Nanobody substitutions at the surface of GlcR

GlcR from Aerococcus is a transcriptional repressor of the helix-turn-helix type. The site examined here is a patch of strands, loops and helices toward its C-terminal end, where aromatic side chains lie among polar and charged ones. The binder was a nanobody of 123 residues.

Target sequence: MYQEERLSIIMKELKDKGRLTAKEMTAALEVSRDTVRRDFNLLEDQGVAHRTHGGLILPKQMPVIAPYQRRSKQSTQAKRAIAQGAKKFLQKGGFYFFDVSTVVSQLAQISEGSMTVYSHSLDNALIFSDKEGVDFNLLGGKYYSKNRFFSNLDTLKQLDQLYFDVAFIGAAGLKSGKISYDDQADCQVKEVVINNSHTIVLLAEAEKFQQSGHYQAGNLEEIDYLITTQAPEAIKKIDGLEVIETDRKEEDHDASSD

Starting nanobody sequence: EVQLVESGGGVVQPGGSLRLSCAASGFTFIPDLMYWYRQAAGIERELIASILTNGITLYVDSVKGRFTISRDNSENTMYLQMNSLRAEDTGLYYCTAKERYFIGGRSYSNIYWGQGTLVTVSS

Co-folded model of the target and the binder:
Amino acid sequence: MYQEERLSIIMKELKDKGRLTAKEMTAALEVSRDTVRRDFNLLEDQGVAHRTHGGLILPKQMPVIAPYQRRSKQSTQAKRAIAQGAKKFLQKGGFYFFDVSTVVSQLAQISEGSMTVYSHSLDNALIFSDKEGVDFNLLGGKYYSKNRFFSNLDTLKQLDQLYFDVAFIGAAGLKSGKISYDDQADCQVKEVVINNSHTIVLLAEAEKFQQSGHYQAGNLEEIDYLITTQAPEAIKKIDGLEVIETDRKEEDHDASSD
Amino acid sequence: EVQLVESGGGVVQPGGSLRLSCAASGFTFIPDLMYWYRQAAGIERELIASILTNGITLYVDSVKGRFTISRDNSENTMYLQMNSLRAEDTGLYYCTAKERYFIGGRSYSNIYWGQGTLVTVSS
């Protein structure tokens, strides 16, 4: 098989999948690993692909969804406004789920009073550990460092036996009204929580309407309240969804953040 | 057949009070969410208050402190106590209920509306 033929097959698979490993292409093309690696280097040199550790991706194909640590530093004014708008759902004695979300963690930060909280979030655990009157329950399991949460099958089974007064969830993406996440284990948590809550409140910054994660947990028709700074008109017309826009009046001034 | 019937509307002077009721019937389950909307002439409906099964209440800023939503789950009736009424509170007040149910592991909602009760605040 000529190199040109191999490169054509590699690019077709890359366009279909968005990413490849050297291992899978070695098996598919029945050539040496060194041959595949040279082919990958040539495609990168031509500017049609980007090398990863052990693989290849399309340039600019990567989802524009940053890791939790980077997101926690972005758009802090918008996150604070959204979290403040959600505070009204907190009442003494309430039974809540708090998602792993930088906006939901802002709500956790400003929360006060007696409540029961379940979360699979490392950061929510740290926040609530400092709060008297909160009966905090960490849903454990395997730790996922990119988005700083815990999950396993026991986590999902425990969640399935709970019923929340209110679930506060985030999203990695809301494009076309589809609620999506960039980690499957996190998406599975949300699938259970959406089915096991009396009221579901989604907190999301406006840019999420232009983003999509790889894993869909549901649609906005399954949500009761959406709290954001600005929602598209099509989203505001979803039957049964109450959209709360929190940052409309005076927050247009340029407030750069690090 | 699910029905929502509002009552208690009428004419009052500014500063007066009214209590609206919404009697719900025909539901298989107690609705998780019930709402009051109002519609002034020439304006789209606006949500003004909501109440959850567990008693959590939400209000828009324009009515907060003046209106109180409540529900009696045993009689499947929702109320809106309206105090310190203003001319801008004039409108048609609708009761809404959201019934959540699950089929094949997915969540669905039915949304029901009443026909409305008229509130007029004028001197």

All structures and outcomes described here were predicted by computer, and none was measured in an experiment. Residues are numbered sequentially along each chain, without an antibody numbering scheme.

In the starting model, the nanobody's first binding loop, CDR1, lay against target H198 and D224. CDR2 covered the area around target F89, T199 and Y225, while CDR3 reached from target N195 to G240. Each mutant was built on, and compared with, the best design so far, called the reference.

The first mutant paired L33I in CDR1 with R106Y in CDR3, and it outperformed the start by a wide margin in silico. Binder L33 had rested against target D224, and isoleucine kept that contact while also reaching Y225. Binder R106 gave up a salt bridge to target E222, and its replacement only grazed N195. Elsewhere, binder L52 gained packing against target Y225, and binder K98 against G240. Closer packing may have outweighed the lost charge pair, but neither substitution was tested alone, so the credit cannot be assigned. L33I/R106Y became the reference.

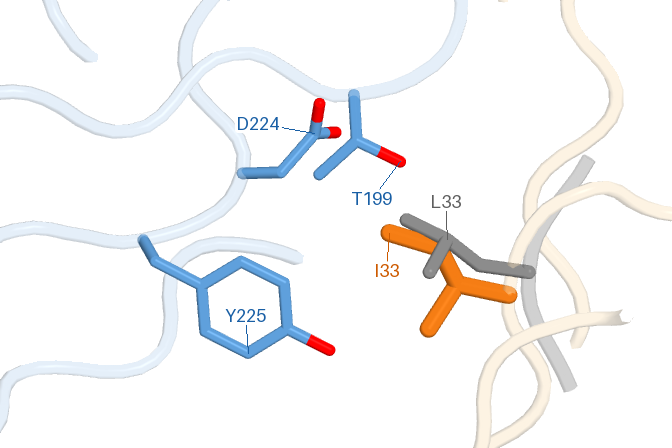
L33I with target T199, D224 and Y225, showing the old side chain in gray, the new one in orange and target residues in blue. Dashes in these pictures mark polar contacts in a single prediction; the discussion ignores those that don't recur across predictions.

Y35R, in CDR1, was expected to be a much weaker binder. The tyrosine had packed against target G240 and hydrogen-bonded to its backbone, whereas the arginine mutant could not be placed reliably on the target. Glycine leaves its backbone exposed, and a flat ring probably fitted that surface better than a long, flexible, charged chain.

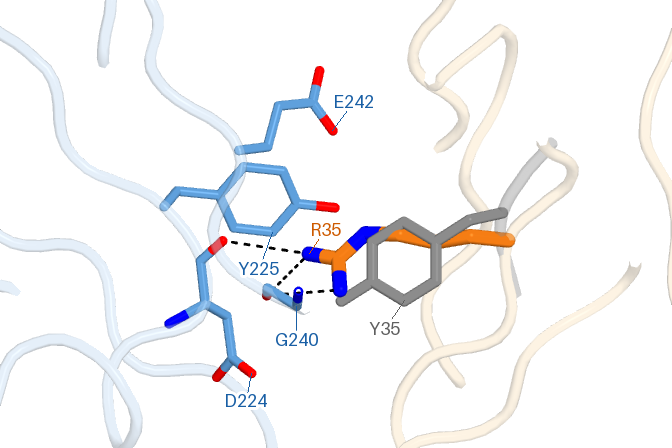
Y35R with target D224, Y225, G240 and E242.

Y35E put the opposite charge at the same position and underperformed badly in silico. Again no dependable pose emerged. Since both charges did poorly, the likelier cause was the loss of the tyrosine's ring and hydroxyl at target G240. Binder Y35 stayed.

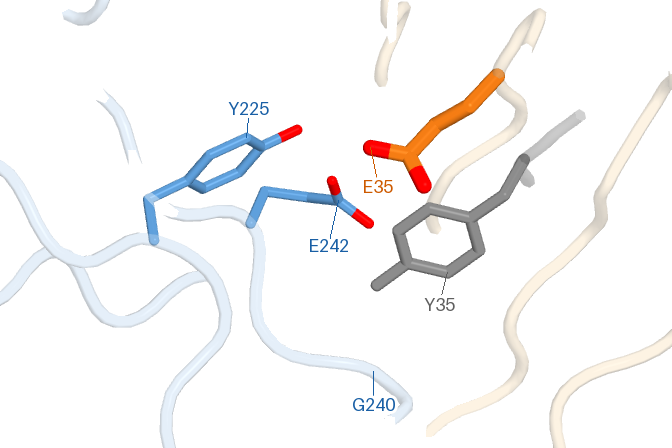
Y35E with target Y225, G240 and E242.

With G105T in CDR3, predicted binding was about unchanged. The glycine's backbone hydrogen bond to target N195 gave way to glancing contacts with D160 and N195, while binder F102 picked up packing against target S197 and H198. These changes may have offset one another, and the reference was kept.

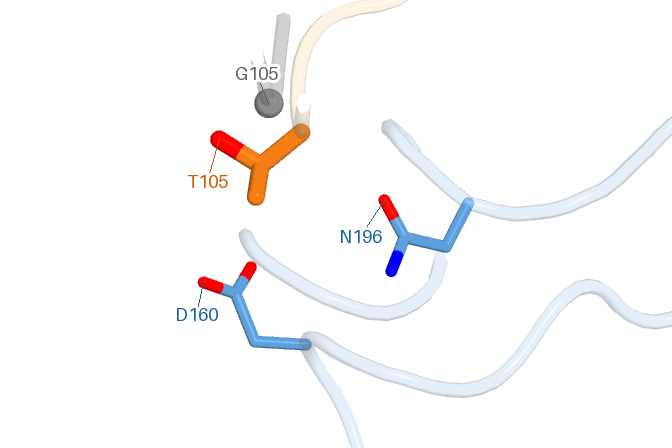
G105T with target D160 and N196.

The CDR3 double mutant K98Y/G105L was expected to bind far more weakly. Binder K98 had formed a salt bridge with target D224, besides touching G240 and hydrogen-bonding to its backbone, and binder G105 had bonded to target N195. The mutant gave no trustworthy complex to inspect. Removing a positive charge from an acidic area was a plausible cause, although the bulk of leucine at 105 could also have contributed.

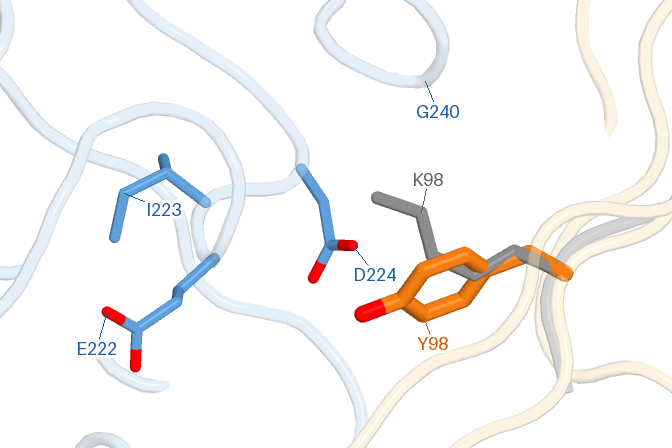
K98Y laid onto the earlier design's pose, with target E222, I223, D224 and G240.

F102T, also in CDR3, performed on a par with the reference in silico. The phenylalanine had lain against target Y163, N195 and N196, while threonine made no lasting contact. Binder K98 meanwhile traded its packing on target G240 for a hydrogen bond to the I223 backbone. A large side chain can evidently touch the target in a model without being essential. The substitution was not carried forward.

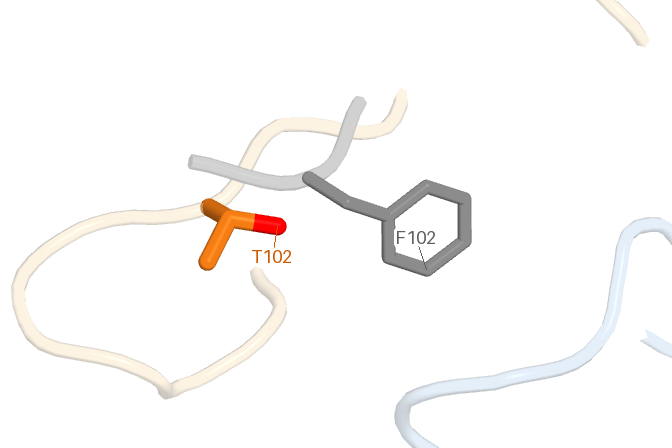
F102T with the old binder laid onto the new pose and no target residue near enough to draw.

G105D was expected to be a weaker binder than the reference. The backbone hydrogen bond to target N195 survived, but the new carboxylate sat close to target D160. Binder S107 gained a hydrogen bond to N195, and binder K98 lost its packing on target G240. Because uncharged threonine had been tolerated here, repulsion between the aspartates seemed a better explanation than the loss of glycine itself.

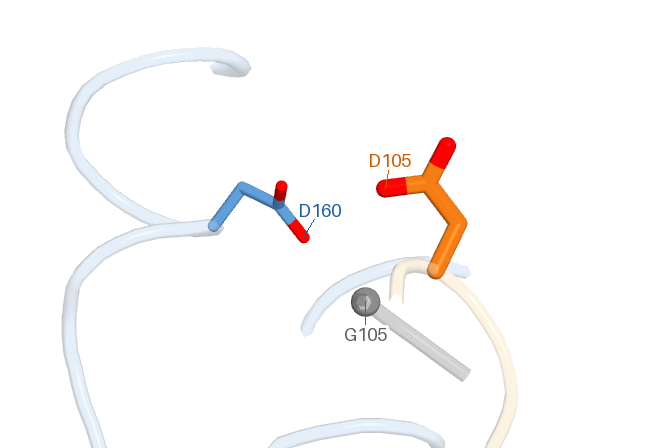
G105D with target D160.

In CDR2, T53D outperformed the reference in silico. Threonine had made no consistent contact with the target, whereas aspartate formed a hydrogen bond to H198. A carboxylate is a good acceptor for a histidine ring NH, so the gain probably came from giving an idle position a suitable partner. T53D joined L33I/R106Y in the reference.

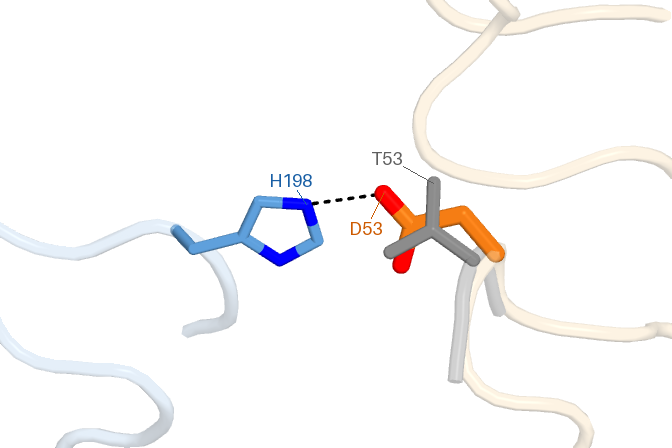
T53D with target H198.

S107T added a methyl group in CDR3, and the mutant was expected to be a far weaker binder. Serine had packed against target N195 and hydrogen-bonded to it through the binder's backbone. Threonine kept those interactions and added a hydrogen bond to the backbone of N195. The contacts did not explain the drop, and serine was retained.

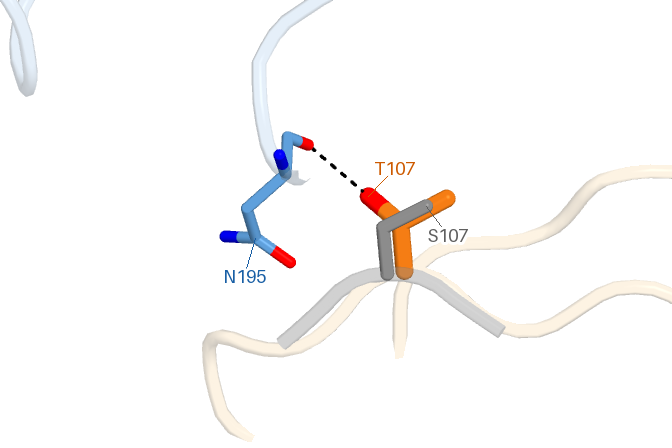
S107T with target N195.

D32N, in CDR1, made little difference to predicted binding and was not adopted. Like aspartate, asparagine touched and hydrogen-bonded to target H198, suggesting that the charge was dispensable. Other contacts shifted in both directions. Binder L58, R100 and F102 gained contacts with target E242, E222 and N196, respectively, while binder S50, L52 and G105 lost contacts with target Y225, T199 and N195.

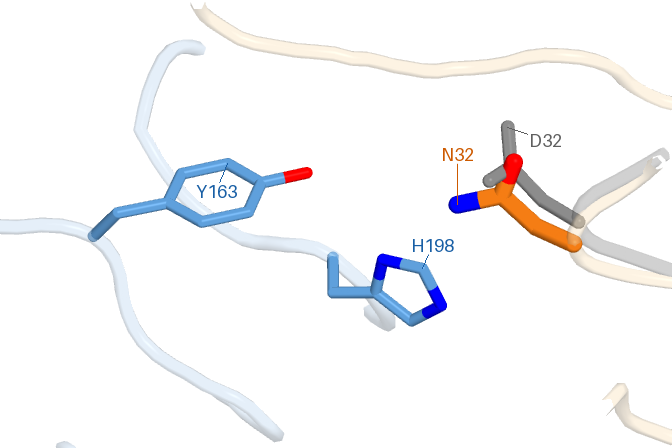
D32N with target Y163 and H198.

The CDR2 mutant I56H underperformed severely in silico. Isoleucine had nestled against target F89 and Q91, and with histidine the binding geometry became uncertain. A polar ring was presumably a poor substitute for a branched hydrocarbon beside the target's phenylalanine.

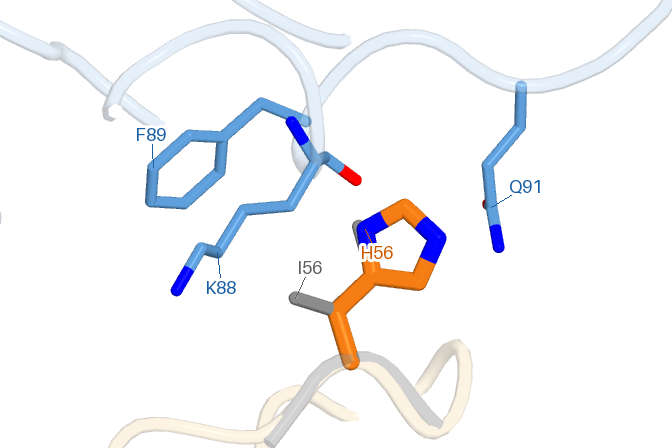
I56H laid onto the earlier design's pose, with target K88, F89 and Q91.

Much weaker binding was expected for K98N, in CDR3. The lysine had linked target D224 and G240, and without it no convincing pose was found. Asparagine is shorter and neutral, so it could not keep the salt bridge and probably lacked the reach for the backbone hydrogen bond. Unlike K98Y/G105L, this mutant showed that changing position 98 alone could be costly.

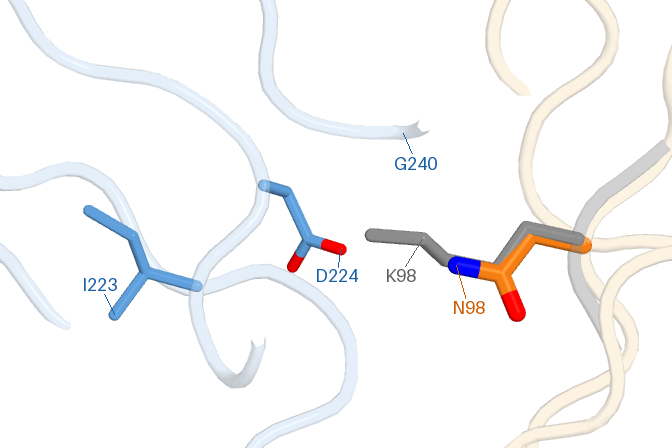
K98N laid onto the earlier design's pose, with target I223, D224 and G240.

Nearby in CDR3, R100M greatly underperformed the reference in silico. Arginine had made a salt bridge with target D224 and a hydrogen bond to the backbone of H198. Methionine offers much of the length but neither interaction, and the mutant's placement was unreliable. Together with K98N, this suggested that the interface depended on basic side chains converging on target D224.

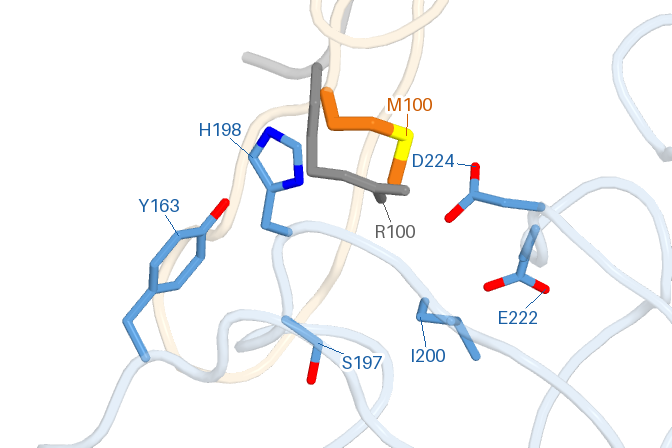
R100M laid onto the earlier design's pose, with target residues including H198, E222 and D224.

L58V shortened a CDR2 side chain and was expected to give a stronger binder. Leucine had packed against target K88, F89, Y225 and I244, and valine exchanged K88 for E242 while keeping the rest. Binder I56 now reached target K88 and binder L52 reached F89, although binder D32 lost its hydrogen bond to target H198. The smaller, still hydrophobic residue may have let its neighbours settle closer to the aromatic patch. This mutant became the reference.

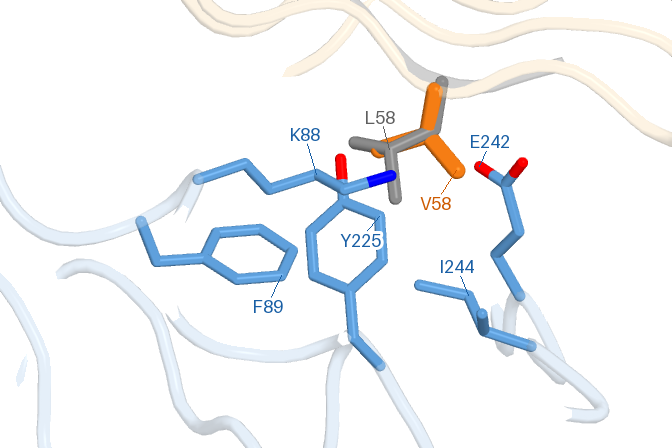
L58V with target K88, F89, Y225, E242 and I244.

Back in CDR1, D32H came out roughly level with that reference in silico. Aspartate had by now only packed against target H198. Histidine touched H198 and T199, hydrogen-bonding to the H198 backbone and to T199. However, hydrogen bonds from binder Y37 to target G240 and from binder S50 to target Y225 disappeared, as did the packing of binder L52 on target F89. Local gains appeared to be cancelled elsewhere, and D32 stayed.

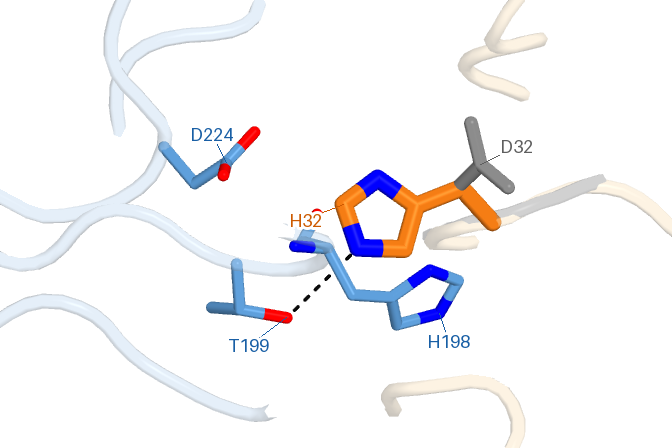
D32H with the old binder laid onto the new pose, beside target H198, T199 and D224.

The best design overall carried L33I/T53D/L58V/R106Y. Its interface was modelled with confidence, and it was expected to be a far stronger binder than the start.

Final nanobody sequence: EVQLVESGGGVVQPGGSLRLSCAASGFTFIPDIMYWYRQAAGIERELIASILDNGITVYVDSVKGRFTISRDNSENTMYLQMNSLRAEDTGLYYCTAKERYFIGGYSYSNIYWGQGTLVTVSS

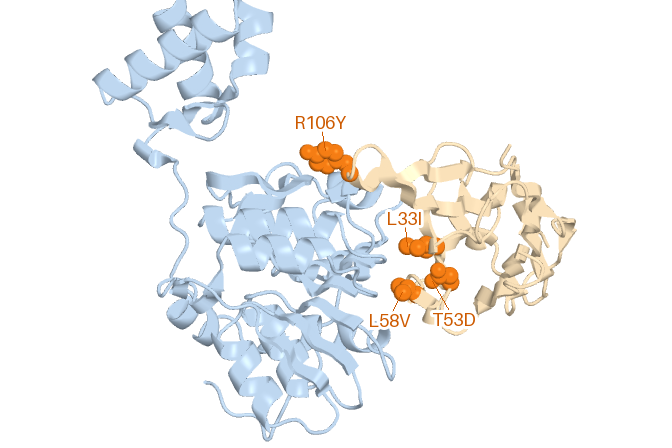
The whole final complex, with the target in pale blue, the binder in pale orange and side chains that differ from the start as orange spheres.

Taken together, the predictions favored a binder that met target D224 with long, positive side chains, K98 and R100, and laid a tyrosine, Y35, against target G240. Around target F89 and Y225 they favored branched hydrophobic residues, with isoleucine at binder position 56 and valine at 58. Isoleucine at 33 fitted that pattern, although it was supported only in combination with R106Y. At binder position 53, they preferred an aspartate able to hydrogen-bond to target H198.

Binder positions 32 and 102 tolerated the replacements tried, as did 105 with threonine, but offered no predicted gain. The predictions favored keeping serine at 107, for reasons the contacts left unclear. They weighed against a charge at binder position 35, neutral replacements at 98 or 100, a polar ring at 56, and an acidic side chain at 105 next to target D160.